# Fitting a minibinder to a dehydratase surface

The surface covered by this binder is a mixture of helix, strand and loop, rich in nonpolar side chains and dotted with charges. It belongs to 3-hydroxyacyl-ACP dehydratase from a Saprospiraceae bacterium. The 67-residue minibinder meets it with two helices and a long C-terminal loop.

Target sequence: MNTLLQGEEIQSYLPQRPPIVMVDKLWHSDEKETLSGLFISEDNLFVENGHLAEPGIMENIAQTAALRAGYFFKKRNLPVPLGFIGSFKNLEIYALPKIGSDIKTTVTLLHEVMDISVFEGGVFQGDTRIASCEIKIFVMDKTKQND

Starting binder: MTIKELIRASADALLAGDAERLRETGKELYEKIAEREREKGADVEPSDLNPGAESEFAGSLLFAPER

This is the structural model for those sequences.
Amino acid sequence: MNTLLQGEEIQSYLPQRPPIVMVDKLWHSDEKETLSGLFISEDNLFVENGHLAEPGIMENIAQTAALRAGYFFKKRNLPVPLGFIGSFKNLEIYALPKIGSDIKTTVTLLHEVMDISVFEGGVFQGDTRIASCEIKIFVMDKTKQND
Amino acid sequence: MTIKELIRASADALLAGDAERLRETGKELYEKIAEREREKGADVEPSDLNPGAESEFAGSLLFAPER
Repeated sequence: MNTLLQGEEIQSYLPQRPPIVMVDKLWHSDEKETLSGLFISEDNLFVENGHLAEPGIMENIAQTAALRAGYFFKKRNLPVPLGFIGSFKNLEIYALPKIGSDIKTTVTLLHEVMDISVFEGGVFQGDTRIASCEIKIFVMDKTKQND
Repeated sequence: MTIKELIRASADALLAGDAERLRETGKELYEKIAEREREKGADVEPSDLNPGAESEFAGSLLFAPER
């Protein structure tokens, strides 16, 4: 199975830079679903006690949504937009993944109104779901901000 | 606050829907991360880690266009 994006090329589709990049592969992205990957390294900022901690799982899901937007815009020769998390709800974590393992993360579009997109987030090790949530992302036009 | 404490505070604020707190802790978090990278010899500011880090929407995960 081949990636759409991997390694350093991920940085061209996200504004974040090391050490805060929390996705390192893009497996799939269409209008409805985006699937990212991440290898959990020992030196990852969000690792605690040999595992990716809850905030790292949250950041990985959010950066998967960001990667969707970046991939969509750059394919159309548009700049990567600014955005932020509007809400993060119904977070359930069934396991914290260990260093040295890979996770895959989906964001699935539930609905979209104006500049707001609502996704179901899911994190997997193999076929096992280890986390789920609902995340709302607000995408904004940077040129309209005066602060 | 330490980087680990700021990460915790930011996650808690996000889960609570406390946007003002998230903005405050996120901004400080990016400042602390940049400081730590500079201590390792990198030439880094918060905006080099995330272009939105210095805006009122610090902590945002969707970010400024490349060039």

All structures here are predicted, and every verdict on binding is computed from them rather than measured. Each design adds mutations to the current lead, initially the starting binder, and is compared with it. Target residues are always labelled as such; all others belong to the binder.

## Helix 1 and the C-terminal loop

The first design is L15K+L49A+S60V+E66K. L15 rests against target M58 and L91, L49 shares a backbone hydrogen bond with target R17, S60 grazes target Q16 and F84, and E66 has no regular partner. The variant is predicted to bind far worse. It has no reliable placement on the target, so its contacts cannot be read, though a lysine on the nonpolar patch at position 15 is a plausible cost.

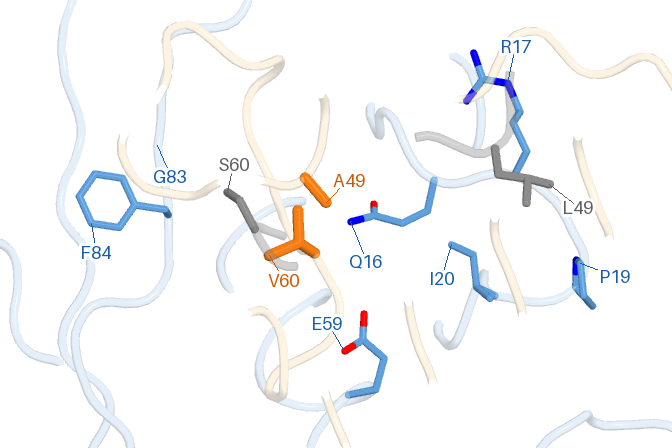
S60V and L49A near target Q16, R17 and F84, with old side chains in gray, new ones in orange and target residues in blue. Only one of the repeated predictions is pictured each time, with dashes for its possible hydrogen bonds; the text counts only contacts that most of the models share.

G26R+S60L+L61V changes a helix 2 glycine with no lasting contact, the lightly engaged S60, and L61, which lies against target E59. This binder is predicted to outperform the starting one and becomes the current lead. R26 forms a salt bridge with target E59, while V61 meets target L82. L60 leans on target I85 and hydrogen-bonds to it, backbone to backbone. Nearby, L62 gains target Q16 and A62, and F63 trades target Q16 for target A66. Giving the acid a positive partner and the strand nonpolar ones probably helps, although the mutations cannot be credited separately.

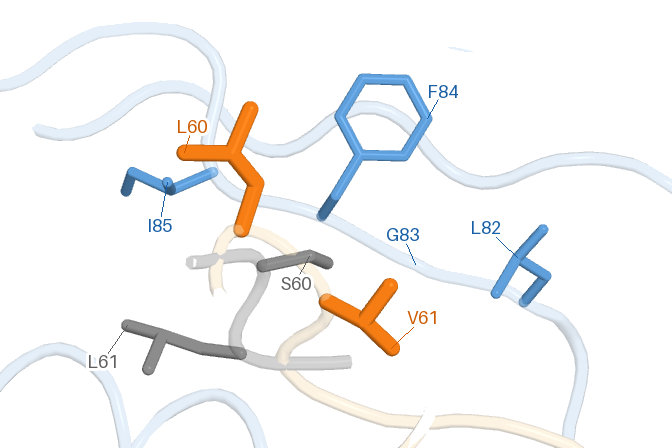
L61V and S60L beside target L82, G83, F84 and I85, with the earlier binder superimposed.

## The helical face

In A11M+L14M+E37F+L49M, the original A11 touches target P55 and M58, and L14 touches target M58, I85 and F88. E37 lies on target P19, and L49 bonds to target R17. In the model, these mutations leave the binder much worse at binding. It docks differently, with M11 and M14 near target I20, F37 against target D115, I116 and F138, and M49 also on target F138. Methionine may be too bulky for the space that A11 fills.

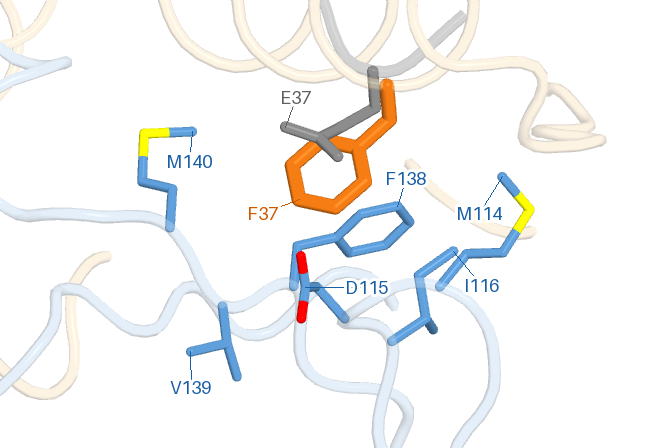
E37F near target D115, I116 and F138, with the earlier binder superimposed.

R8K+L14F+Y30M+V61A alters R8, which pairs with target E54 and lies along target P55. It also changes L14 on its nonpolar patch, Y30 on target I20 and V61 on target L82. There is reason to expect much weaker binding. The binder shifts, K8 holds no partner, and L60 loses its backbone bond. M30 keeps target I20, but F14 exchanges target M58 for target S87, and A61 moves to target A62. Lysine preserves the charge of arginine, yet its shorter reach may not preserve the salt bridge.

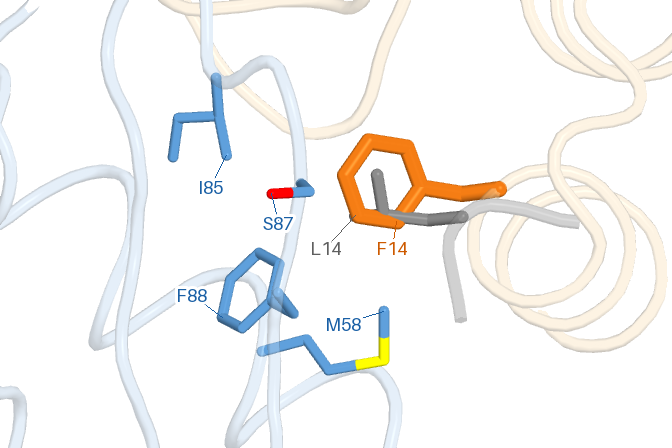
L14F among target M58, I85, S87 and F88.

A11N+L49F+L60V revisits A11 over target P55 and M58, along with the leucines whose backbones bond to target R17 and I85. The result is a weaker predicted binder than the current lead. Both backbone bonds survive, F49 adds contact with target P18, P19 and I20, and V60 turns to target F84. N11 keeps its neighbours, but a polar amide probably suits them less well than a methyl group. Extra contacts need not add up to a better design.

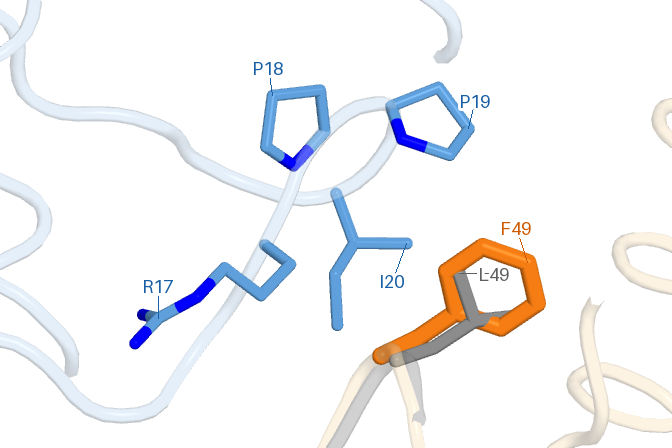
L49F beside target R17, P18, P19 and I20.

L15R+R26H+R36W replaces the leucine on target M58 and L91, the arginine paired with target E59, and an arginine that only brushes target L45. Against the current lead, the computed outcome is far worse, and no dependable complex emerges. Charge again lands on a nonpolar patch, while histidine, short and mostly neutral, is unlikely to sustain the salt bridge.

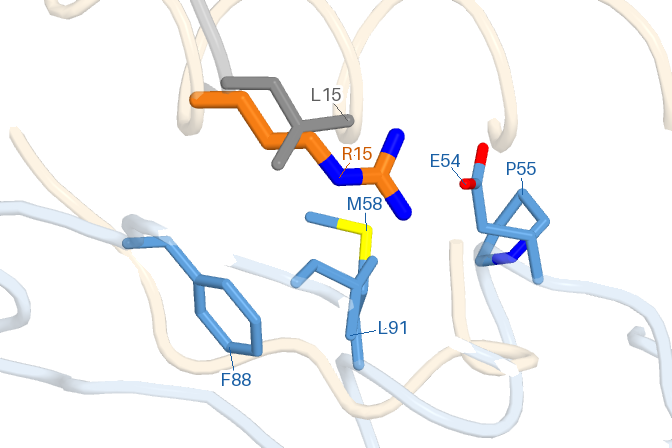
L15R modelled onto the current lead's pose near target M58, F88 and L91.

Next comes K4A+I7L+N50F. K4 hydrogen-bonds to the backbone of target V47, I7 nestles against target L45, F46 and P55, and N50 hydrogen-bonds to target Q16. This variant is predicted to bind worse. A4 no longer engages the target, L7 loses target P55, and F50 lies against target P15 and Q16. The new nonpolar contact apparently does not repay the lost hydrogen bonds and altered fit.

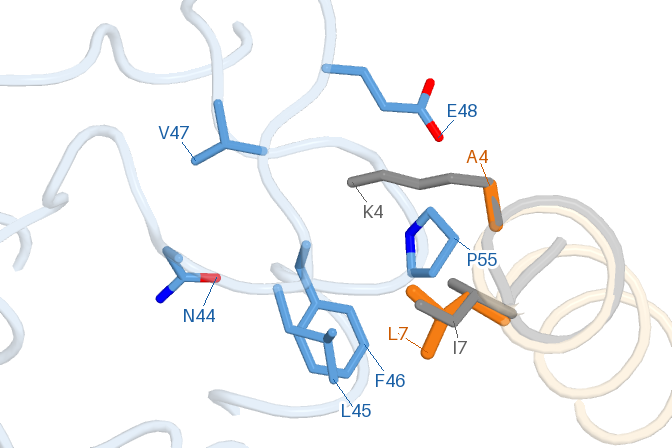
I7L and K4A near target L45, F46, V47 and P55.

## The loop, the target strand and their neighbours

R26G+L60E+P65A changes the partner of target E59, the leucine on target I85, and a proline resting on target L82. Carrying these mutations, the binder is expected to underperform the current lead. Its position shifts, the salt bridge disappears, and E60 lies on target F84 without the backbone bond to target I85. A65 only skims target P15 and G83, while L62 loses its hold on target A62, G83 and I137. The loop's contacts seem to depend on one another.

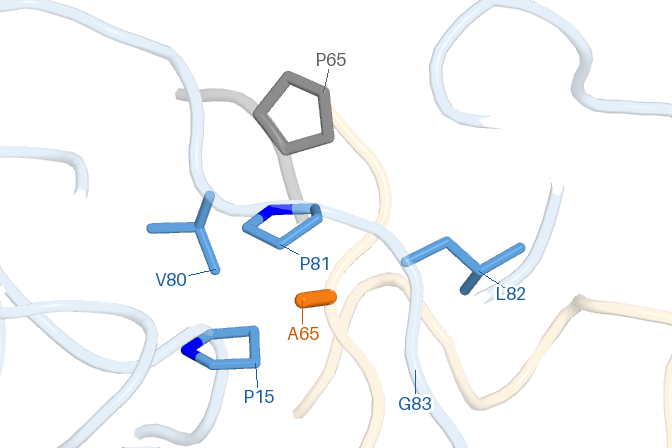
P65A near target P15, L82 and G83, with the earlier binder superimposed.

Y30T+R36N+P51A+F57Y involves Y30 on target I20, R36 at the fringe of target L45, P51 on target P15 and F57 on target F84. The modelled binder appears far worse, with no trustworthy docking arrangement. Shrinking the tyrosine or loosening the loop at its proline could be responsible, but there are no contacts to decide the matter.

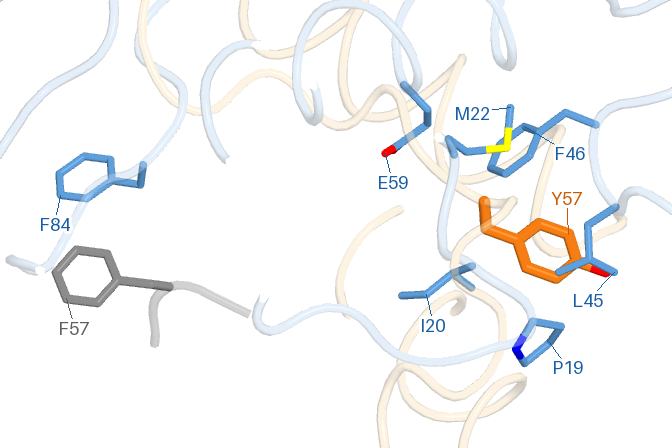
F57Y modelled onto the current lead's pose, with target I20, F46, E59 and F84.

In I33M+D48N+L49Y+F63Y, the original I33 covers target P19 and L45, D48 grazes target R17, and L49 bonds to that arginine's backbone. F63 occupies a pocket lined by target A66, A69, V80 to G83, I137 and V139. Binding is expected to weaken. M33 adds target I20, Y49 adds target P18 and P19, and N48 changes little. Y63 keeps its backbone bond to target G83 but loses target L82 and V139, suggesting that a hydroxyl fits this nonpolar pocket poorly.

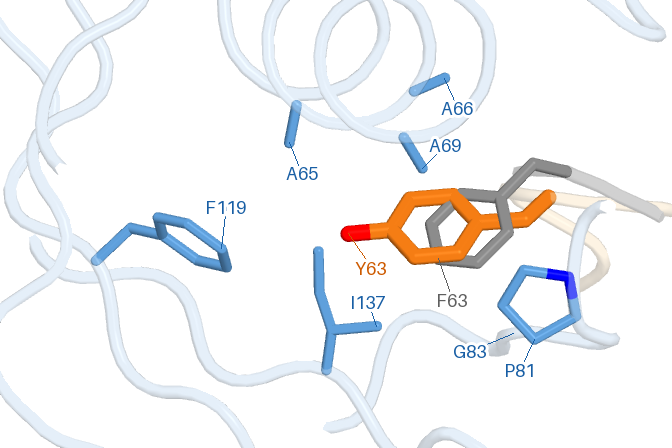
F63Y among target A66, A69, P81, G83 and I137.

K27I+E54D+F57Y+A64L changes K27 and E54, neither with a lasting target contact, plus F57 on target F84 and A64, which lightly touches target P15 and V80 to L82. This is a stronger predicted binder and becomes the current lead. Y57 spans target L82 and F84, and L64 settles on target P15, while I27 and D54 stay unengaged. Fuller nonpolar coverage may outweigh the loss of the L49 backbone bond and of I7's contact with target L45. F57Y also appeared in a much poorer design, so its effect cannot be judged apart from its companions.

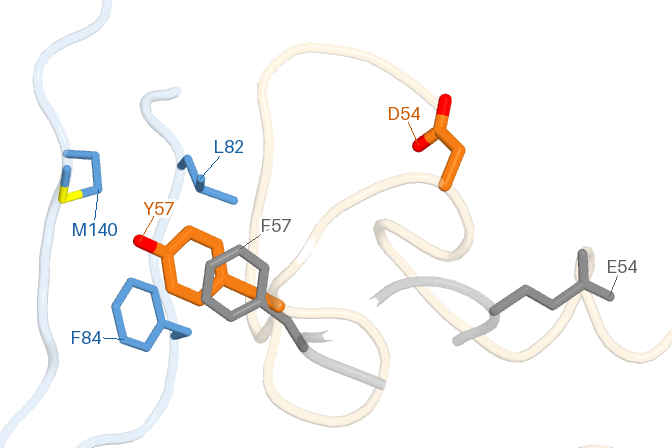
F57Y and E54D with target L82, F84 and M140.

R26G+I27K+L60E replaces the partner of target E59, the unengaged I27, and L60, whose backbone bonds to target I85. Relative to the new lead, the computed result is far worse. K27 still has no partner. E60 keeps the backbone bond but sits near target E59, now without its arginine, and V61 loses target L82. Repulsion between the acids is a likely contributor here, although both designs containing L60E also lack R26.

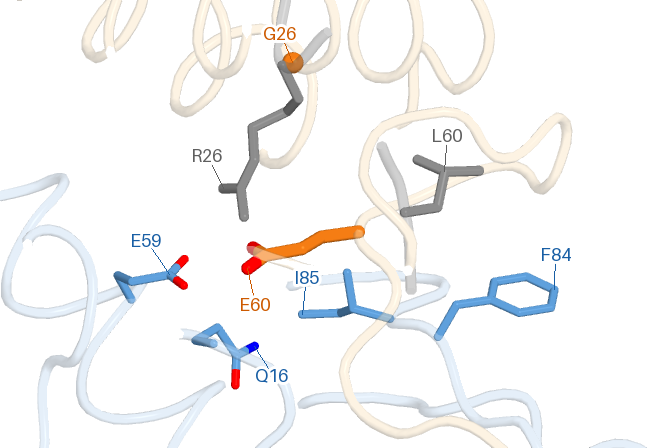
L60E and R26G near target Q16, E59, F84 and I85.

## The helix contacts and the tail

I7E+R8M+L15F acts on helix 1, where I7 touches target F46 and P55, R8 pairs with target E54, and L15 touches target M58 and L91. The variant is predicted to bind far worse. E7 brings negative charge close to target E59, and M8 keeps target P55 but cannot form the salt bridge. F15 gains target F88, yet A11 loses target P55 and L14 loses target M58. Poorer charge pairing and a disturbed helix fit probably act together.

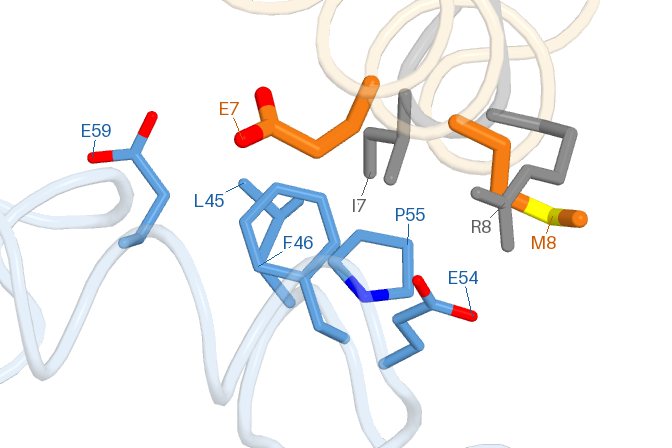
I7E and R8M near target F46, E54, P55 and E59.

L15V+I33H+R67E changes L15, I33 over target P19 and L45, and the terminal R67. That arginine lies against target P15 and R17 and hydrogen-bonds to the proline's backbone. The design is predicted to fall far behind the current lead. V15 scarcely reaches target M58 and F88, H33 adds target I20, and E67 disengages. Although R67 sits near the like charge of target R17, reversing its charge yields no salt bridge. Lost reach at position 15 and the released tail are plausible costs.

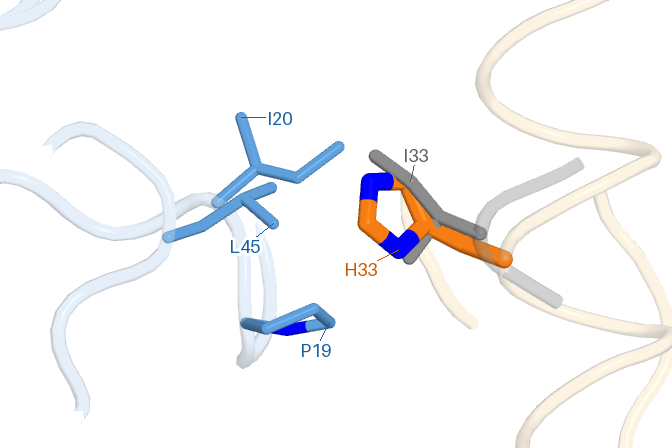
I33H beside target P19, I20 and L45.

E37L+V61I+P65A+R67E alters E37 on target P19, V61 on target L82, P65 on target V80 and K142, and R67 again. In the model, binding is much worse, and the binder finds no convincing position. Losing both the proline's rigidity and the arginine's hydrogen bond may unsettle the tail.

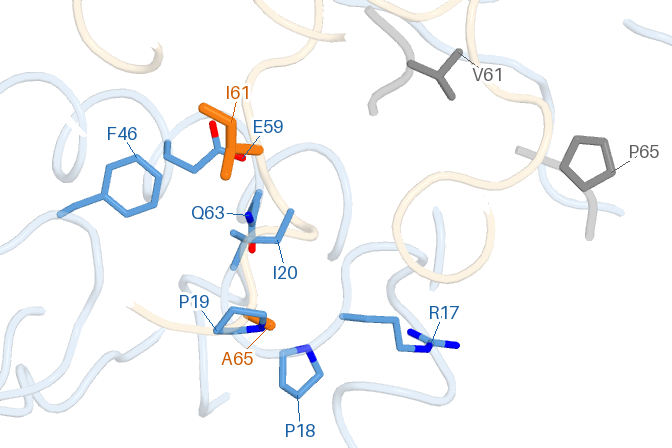
V61I and P65A modelled onto the current lead's pose, with target R17, P19, F46 and E59.

R36V+L49N+L64K replaces R36, marginal to target L45, and L49, now only loosely near target R17 to I20, together with L64 on target P15. There is reason to expect far weaker binding, and the complex is too uncertain to interpret. One possibility is that polar side chains serve the loop poorly where leucines lay near target prolines.

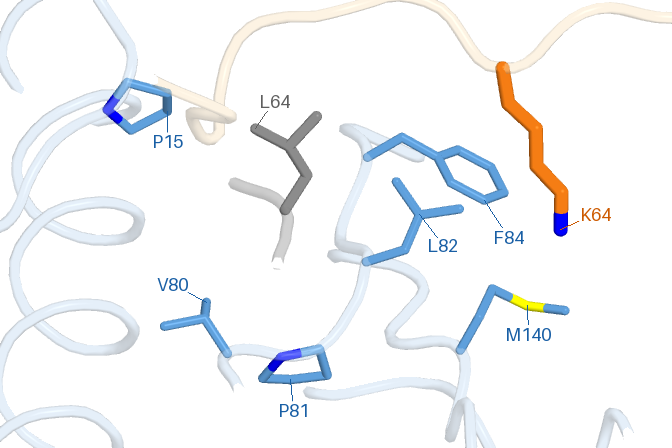
L64K modelled onto the current lead's pose near target P15, V80 and L82.

## The pocket and its rim

D48E+F63L+R67H changes D48 at the edge of target R17, F63 in its pocket, and R67 on target P15 and R17. The predicted binder is weaker than the current lead. E48 remains marginal and H67 lets go. L63 retains target A69, V80 and G83, including the backbone bond, but loses the other walls. Leucine is suitably nonpolar, yet seems too small to fill the pocket.

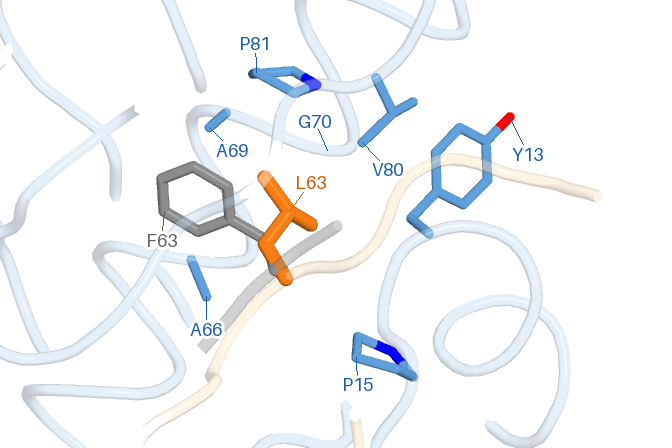
F63L among target A66, A69, V80 and P81.

I7F+I33T+L60T+F63P replaces I7 on target F46 and P55, I33 on target P19 and L45, L60 at target I85, and the pocket phenylalanine. The computed comparison is far worse. F7 exchanges target P55 for target L45, T33 keeps only target P19, and T60 loses its backbone bond. P63 touches just target V80 and L82, and its bond to target G83 is gone. Proline lacks both an aromatic ring and a backbone NH, which probably weakens the loop's attachment.

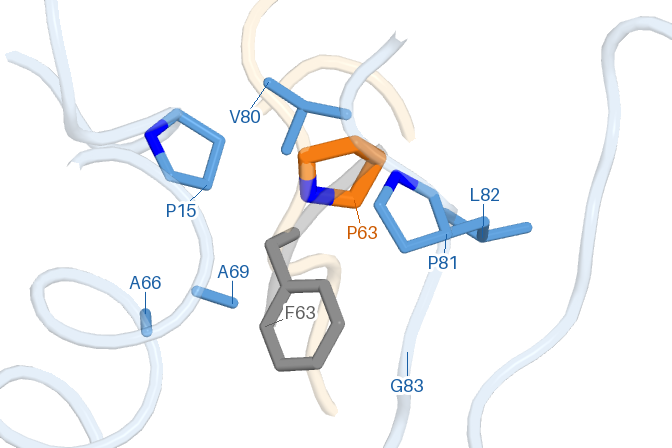
F63P near target A66, V80, L82 and G83.

L15F+I33L+E37M+L62E alters L15 on target M58 and L91, I33 and E37 over target P19, and L62. The L62 side chain meets target A62, I85 and I137, while its backbone bonds to target Q16 and G83. This variant is predicted to bind far worse and has no well-defined pose. Burying a carboxylate in that nonpolar site is a likely penalty, though the other mutations may contribute.

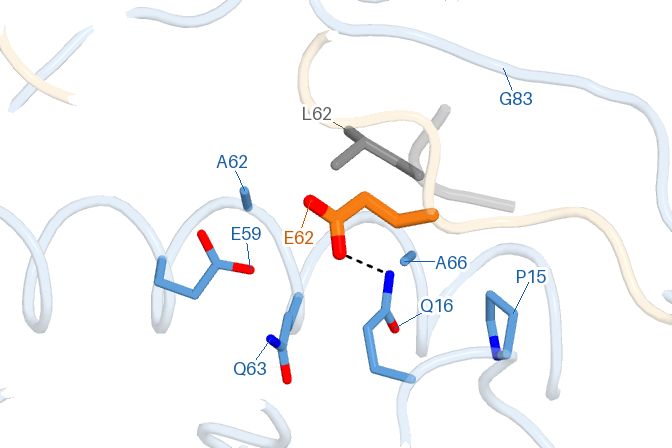
L62E near target Q16, E59, A62 and G83.

## What this target asks of a binder

The best design carries G26R+S60L+L61V and K27I+E54D+F57Y+A64L. It is predicted to bind far better than the starting binder, with a confidently modelled interface.

Final binder: MTIKELIRASADALLAGDAERLRETRIELYEKIAEREREKGADVEPSDLNPGADSEYAGLVLFLPER

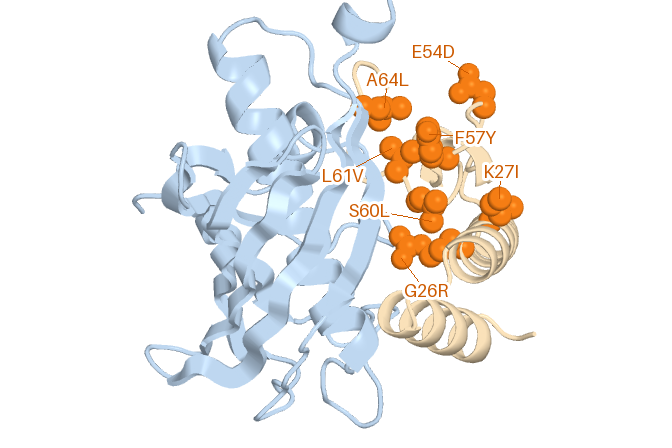
The final complex, with the target in pale blue, the binder in pale orange and side chains that differ from the start as orange spheres.

Because every design changes several residues, preferences at single positions remain inferences. On helix 1, the predictions favor a close nonpolar fit over target F46, P55, M58, F88 and L91, supplied by I7, a small A11, and leucines at 14 and 15. Every design replacing L15 fares far worse, whether the substitute is charged, smaller or larger. On helix 2, Y30 and I33 cover target I20, P19 and L45.

In the loop, the predictions favor F63 in the pocket, L62 beside it, and backbone hydrogen bonds to target G83 and I85. Y57, V61, L64 and P65 extend the coverage across target F84, L82, P15 and V80. The favored polar contacts use long basic side chains: R8 and R26 pair with target E54 and E59, while K4 and R67 reach the target's backbone.

The predictions argue against acids near target E59, charges on the nonpolar patches, and replacements that underfill the pocket or interrupt the loop's backbone bonds. Added bulk is no gain if it displaces the contacts already there.